A methionine sits on a strand of the target, an MmcQ/YjbR family DNA-binding protein from Myxococcota, where its backbone can pair with another strand and its side chain can meet a helix. A 93-residue minibinder is modelled against this site. All structures and binding effects described here come from computation, and none has been measured.

Target sequence: MTDDHLSALLALCEAGKKDKEGWFHLPEGRHLTLYAAFNGASLSVARIADVKRDGELVVARTVKGETYMLAISDLFAGAVEASPAQSRKAGFV

Starting binder sequence: MSEEELEALRRARSPEEAVAVLLKILFKRMSEEEVVRVIREFLESYGVGGGLIIMIRPRREGGDDDDDVVTIEVLMSEETMRAFLRFLLEILQ

This is the structural model for those sequences.
């Protein structure tokens, strides 16, 4: 995954600015999933709450308290979806 | 390393288990920020042709049995794993 691809995913999540330690804290109304590949198998990291990028390393914390440390080169895709609360808010026109 | 830490390492039945033991020791000695920096430095110095994925899951963090032991699983090539083991041992002397 390129830097531009990851940045686009974070923007879709409305992640804002990273904190002083380099973490993006994703708004509760946005669910990020990252997909990684290793040796022909795939892994999904679902419901990410926080993301940090340090060089070639991506660190993701899930809402369940899981931590994933991944080489950015192993990431091949991401998905962003709104939570039910965010979907209700998006209904205001 | 303490005698307790050395005993845990001796009980490892595979390189994957040995890496998991050393990572648990690292997390006890360092902040998460410091661990991220250490892993990033390895990733950038050795390259990632074989991939690098580290998964850290709380077994029952704040959960049913009050056990705060984490489960650590690693996905990396055998070559990368041996290099990572050597790197971690050098840090943890």
């Amino acid at each position: 995954m390129t830097d531009d691809h990851l940045s686009a995913l974070l923007a879709l999540c409305e992640a804002g600015k990273k904190d002083k330690e380099g973490w993006f804290h994703l708004p509760e109304g946005r669910h990020l999933t990252l997909y990684a590949a290793f040796n022909g198998a795939s892994l999904s990291v679902a419901r990410i709450a926080d993301v940090k990028r340090d060089g070639e390393l991506v660190v993701a914390r899930t809402v369940k308290g899981e931590t994933y440390m991944l080489a950015i080169s192993d990431l091949f895709a991401g998905a962003v979806e709104a939570s039910p609360a965010q979907s209700r808010k998006a209904g205001f026109v | 390393m303490s005698e307790e830490e050395l005993e845990a390492l001796r009980r490892a039945r595979s390189p994957e288990e040995a890496v998991a033991v050393l990572l648990k020791i690292l997390f006890k000695r360092m902040s998460e920020e410091e661990v991220v920096r250490v892993i990033r430095e390895f990733l950038e110095s050795y390259g990632v042709g074989g991939g690098l994925i580290i998964m850290i899951r709380p077994r029952r963090e704040g959960g049913d049995d009050d056990d705060d032991v984490v489960t650590i699983e690693v996905l990396m090539s055998e070559e990368t794993m041996r290099a990572f083991l050597r790197f971690l041992l050098e840090i943890l002397q």

The methionine is target M69. The binder's first strand runs alongside it, with L52, I54 and I56 hydrogen-bonding backbone to backbone with target A71, M69 and T67. The binder's third helix lays V36, I39 and L43 over a nonpolar patch formed by target V59, L57, M69 and A71. Around this core, binder E32, R40 and R57 form salt bridges with target R61, D54 and E66. Every mutation is made in the binder, and each trial is compared with the reference, the best design so far.

Trial 1, S77E, scores below the starting design. The loop serine only grazes target F38, whereas glutamate rests against the ring. Meanwhile, binder M55 loses contact with target L43, and binder R57 loses its hydrogen bond to target Y68. These losses along the strand may outweigh the new contact.

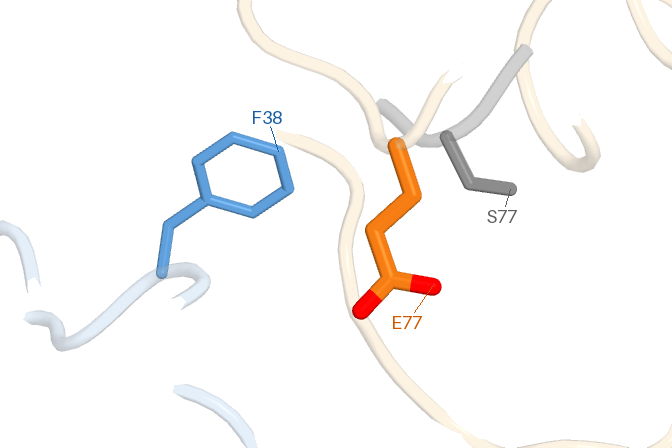
S77E beside target F38, with the old side chain gray, the new one orange and the target's residues blue. Here and below, any dashes link polar atoms that lie close in one sampled model; the description keeps to bonds found in a majority of the models.

In trial 2, I53A is predicted to diminish binding. Isoleucine reaches from the first strand to target L43 and L70; alanine touches F38 instead, and the backbone bond between binder L52 and target A71 disappears. A large nonpolar side chain here probably helps seat the strand.

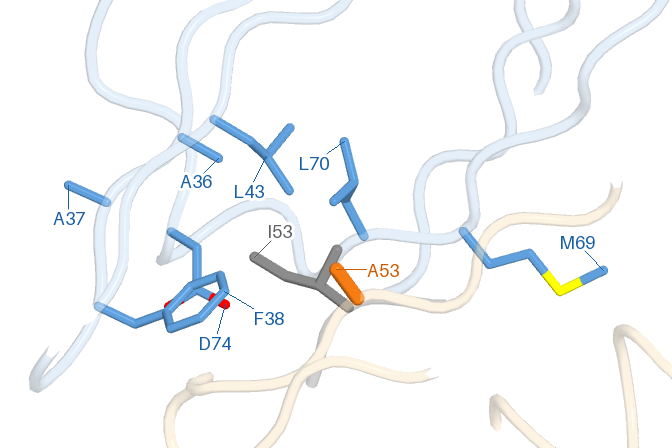
I53A among target F38, L43 and L70.

Trial 3, I56V, also underperforms in silico. Valine keeps the backbone bond to target T67 but no longer packs against it, and binder R57 loses its hydrogen bond to target Y68. Both residues suit a strand, so the likely cost is the reach of the missing carbon.

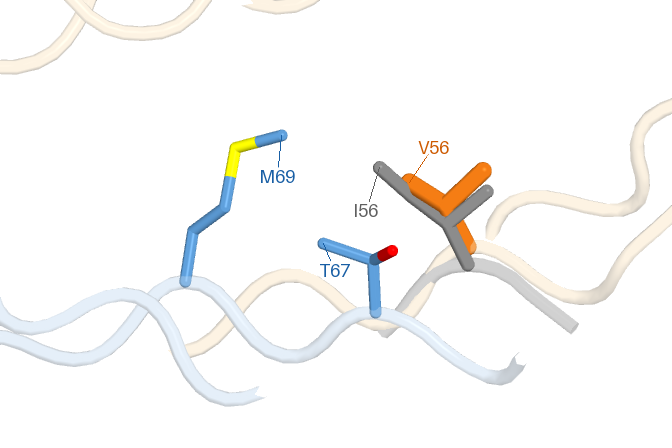
I56V with target T67 and M69.

Trial 4 combines L43M, G49K and M55R and scores about level with the reference. On the helix, M43 still covers target L57 and A71 but leaves E56. The loop's K49 gains a backbone hydrogen bond to target S73, and R55 trades contact with target L43 for a hydrogen bond to Y68. Binder E44 loses its bond to the backbone of target E56, so gains and losses may cancel. The starting design remains the reference.

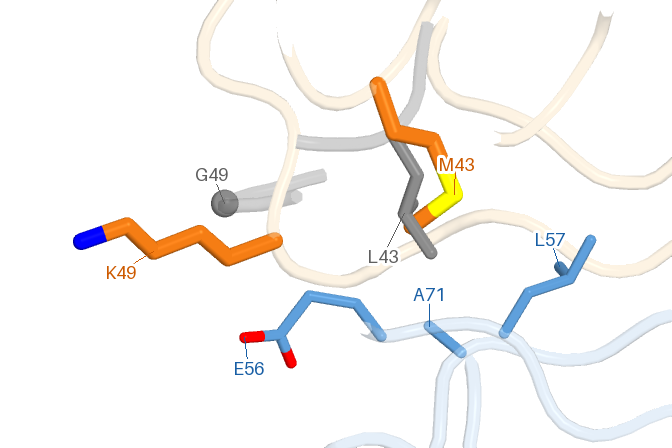
L43M and G49K, shown with target E56, L57 and A71.

With R40I, G50A and L75H, trial 5 scores far below the reference. The calculation finds no reliable placement for the binder. Isoleucine cannot replace R40's salt bridge to target D54, alanine restricts a flexible loop, and histidine brings polarity to the second strand's contact with target F38. Any of these could contribute.

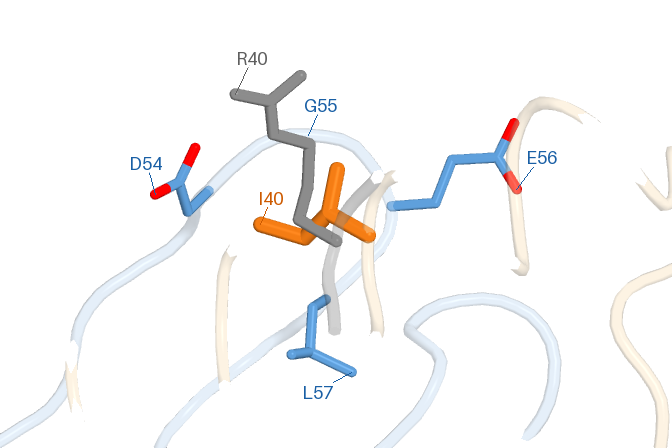
R40I near target D54, G55, E56 and L57.

Trial 6, carrying G51H, I54L and R57N, is strongly disfavored by the calculation. H51 gains a hydrogen bond to target D74, and L54 adds side-chain contact with target M69. However, the short, neutral N57 gives up arginine's salt bridge to target E66 and hydrogen bond to Y68. That loss is a plausible cause, as is replacing a loop glycine, but neither is tested alone.

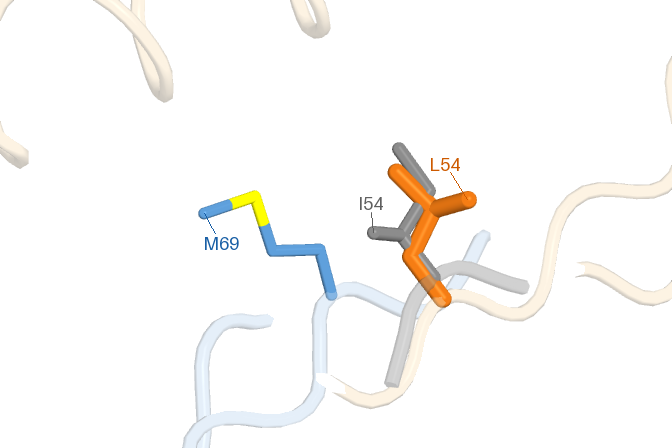
I54L next to target M69.

Trial 7 brings together L43M, L52F and M55R and outperforms the reference in silico. M43 retains leucine's contacts with target E56, L57 and A71, F52 keeps the backbone bonds to target A71 and D74, and R55 lies against target Y68. Binder I53 now also reaches target D74. Trial 4 shares L43M and M55R without a gain, which points toward the phenylalanine, although that trial also includes G49K. All three mutations enter the new reference.

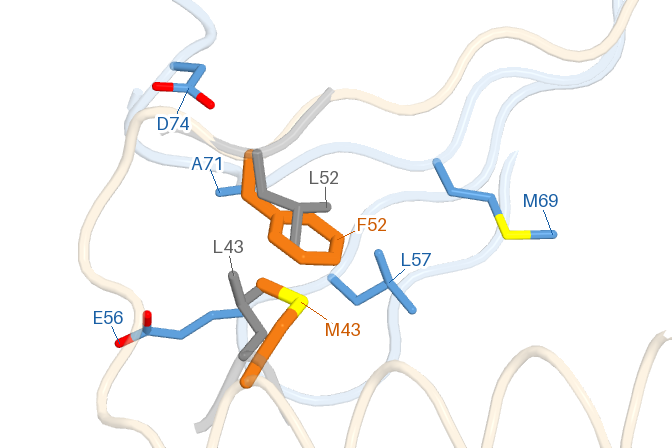
L43M and L52F with target E56, L57, M69, A71 and D74.

In trial 8, I56D is predicted to destabilize the complex severely. No dependable binding geometry emerges. Isoleucine packs against target T67, whereas aspartate is short, charged and poorly suited to strands. As with valine, nonpolar reach is lost, and the added charge probably makes matters worse.

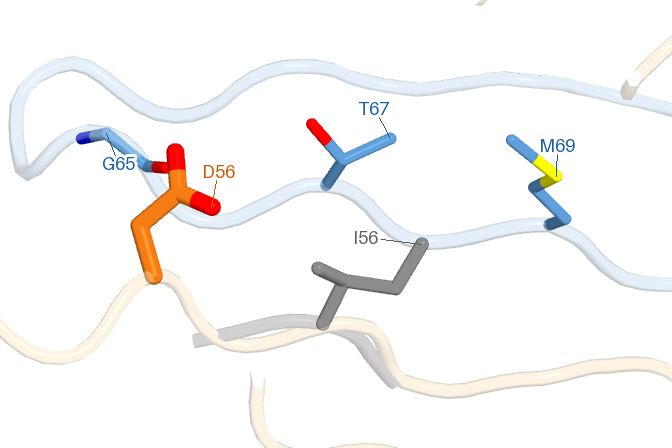
I56D laid onto the earlier design's pose, near target G65, T67 and M69.

Trial 9, the reversion F52L, scores below the reference. The backbone bonds to target A71 and D74 survive, but binder I53 loses contact with target D74. This isolates a benefit of phenylalanine. Since the ring makes no steady target contact of its own, it may act by positioning the strand.

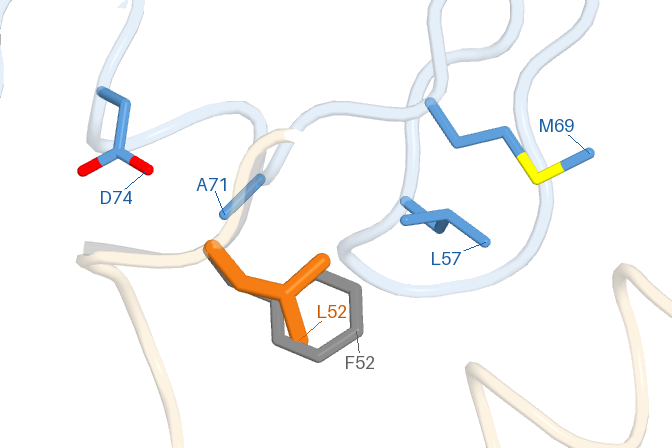
F52L with target L57, M69, A71 and D74.

Trial 10 tries S77E again, and this time it is predicted to boost binding. Serine and glutamate both merely brush target F38, so the contacts do not explain the gain. The strand contacts lost in trial 1 are already absent from this reference, a reminder that a mutation's effect depends on its background. S77E is carried forward.

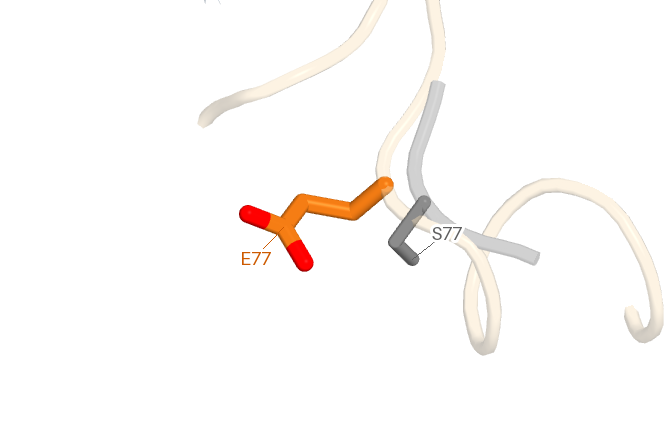
S77E, with no target residue close enough to be drawn.

Trial 11, combining E7R, I53A and I56V, is disfavored by the calculation. Position 7, on the first helix, makes no lasting target contact with either side chain. A53 abandons target L43, L70 and D74 for F38, V56 stops packing against target T67, and binder F52 loses its backbone bond to target A71. Both truncations echo their earlier single trials.

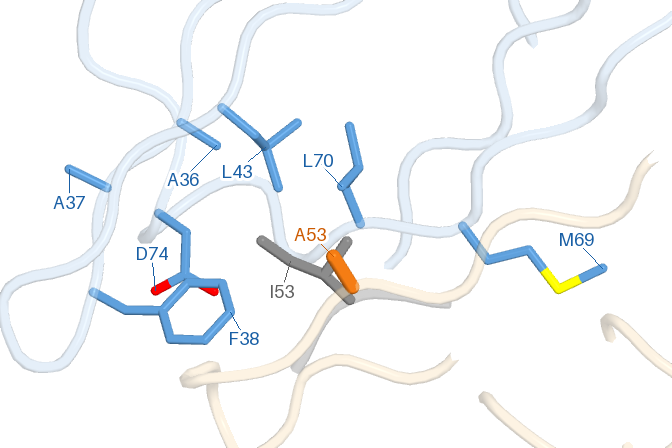
I53A with target F38, L43, L70 and D74.

In trial 12, F27Y, F52K and L75Y together are predicted to diminish binding sharply. F27, on the second helix, rests on target M69, but the more polar tyrosine hardly reaches it. K52 preserves the backbone bonds while giving up the ring, and Y75 still meets target F38. Lost nonpolar packing is a reasonable explanation, though it cannot be assigned to one mutation.

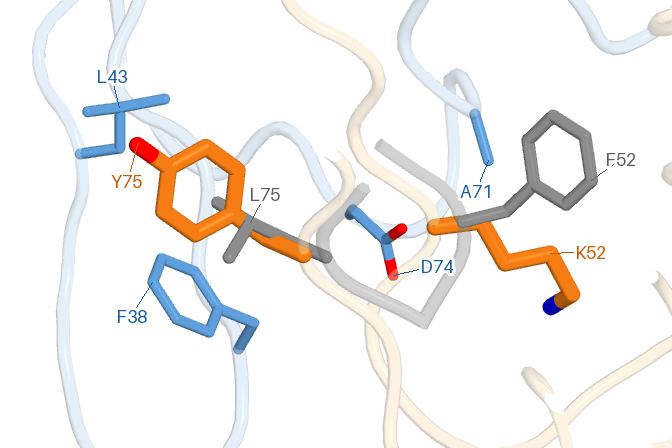
F52K and L75Y with target F38, L43, A71 and D74.

Trial 13 applies I53A alone to the current reference and underperforms in silico. Alanine again exchanges isoleucine's contacts for target F38. Binder F52 gains side-chain contact with target L57 and A71 yet loses its backbone bond to A71, and binder F27 leaves target M69. The recurring loss of that bond suggests that I53 holds this end of the strand in place.

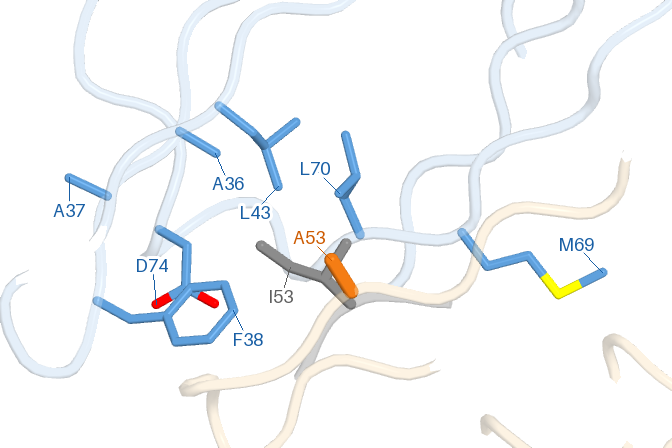
I53A among target A36, A37, F38, L43 and L70.

Trial 14, with V36R, F52Y and I54H, falls far below the reference in the calculation. The binder's position becomes uncertain. Arginine puts a long, charged side chain where valine meets target V59, while tyrosine and histidine add polar groups to the strand that pairs with target A71 and M69. Burying such groups is generally costly, but their separate effects are unknown.

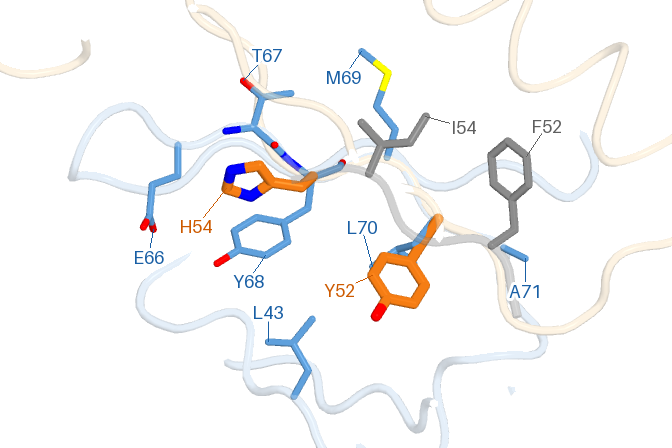
F52Y and I54H laid onto the earlier design's pose, beside target residues E66 to A71.

Trial 15 introduces R40Q, F52L and I53M and is predicted to destabilize the complex. Q40 replaces the salt bridge to target D54 with hydrogen bonds. M53 spreads across target F38, Y68 and L70 but leaves L43 and D74, and L52 lacks the backbone bond to target A71. Because F52L is already unfavorable alone, the result says little about the other two mutations.

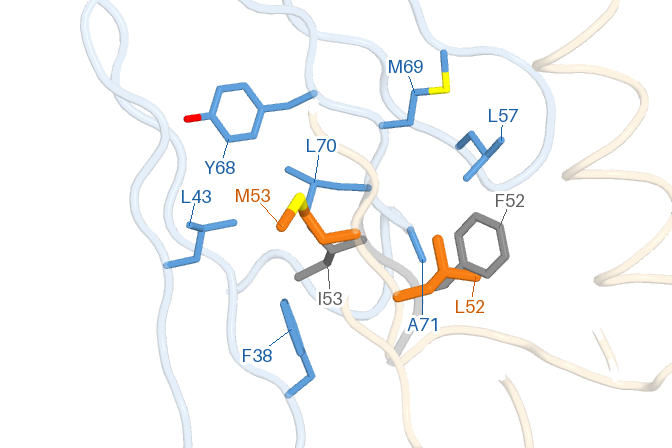
I53M and F52L with target F38, L43, Y68, L70 and A71.

Trial 16 repeats F52L alone, now with E77 present, and it scores far below the reference. Both backbone bonds, to target A71 and D74, persist, and binder V36 even gains contact with target D54. The contacts do not account for so large a drop, but phenylalanine is now preferred to leucine in two backgrounds.

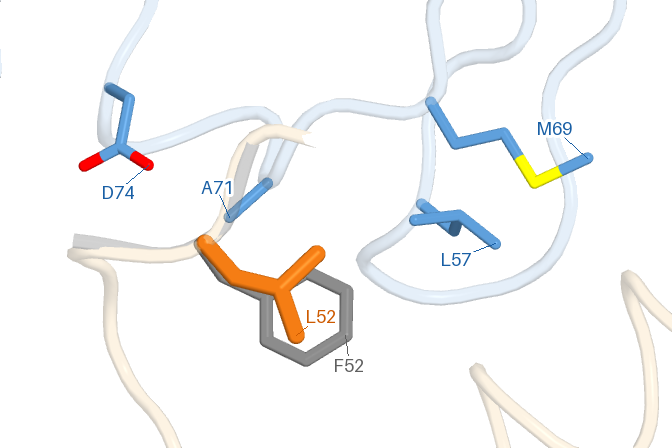
F52L beside target L57, M69, A71 and D74.

In trial 17, R55K, I56K and L75E are jointly disfavored by the calculation. K55 gains a salt bridge to target E66 and a hydrogen bond to Y68, and E75 still touches target F38. However, K56 no longer packs against target T67, and binder F52 loses its backbone bond to target A71. Lysine is long enough, so this result and the earlier ones suggest that isoleucine's branched, nonpolar shape matters as well as its reach.

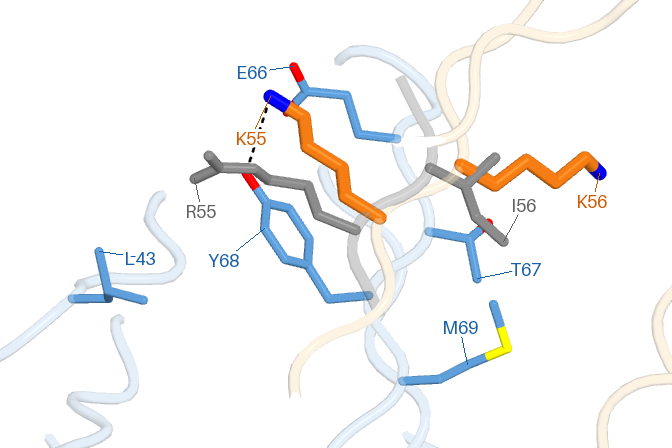
R55K and I56K with target E66, T67, Y68 and M69.

The best design is the one from trial 10, carrying L43M, L52F, M55R and S77E. It outperforms the starting design in silico, and its interface is predicted with confidence.

Final binder sequence: MSEEELEALRRARSPEEAVAVLLKILFKRMSEEEVVRVIREFMESYGVGGGFIIRIRPRREGGDDDDDVVTIEVLMEEETMRAFLRFLLEILQ

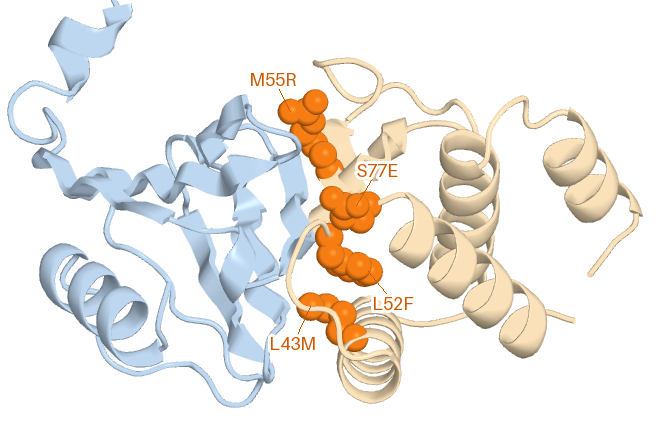
The final complex, with the target pale blue, the binder pale orange and the side chains that differ from the start as orange spheres.

The predictions favor a binder whose strand pairs with target T67, M69 and A71 through binder positions 56, 54 and 52. The clearest side-chain preferences lie on that strand: phenylalanine over leucine at 52, isoleucine at 53 to reach target L43 and L70, and isoleucine at 56 to lie against target T67. Shortening either isoleucine is disfavored, and aspartate at 56 strongly so.

Other preferences rest on combined mutations or on contacts alone and are less certain. Nonpolar binder residues 27, 36, 39 and 43 cover target M69, V59, L57 and A71, while binder L75 meets target F38. Binder E32, R40 and R57 complement the charges of target R61, D54 and E66. Leucine and methionine both appear acceptable at binder position 43, as do methionine and arginine at 55, whereas glutamate at 77 helps only in the later background. The calculations argue against putting polar groups into the nonpolar core, or accepting new contacts at the expense of the strand pairing.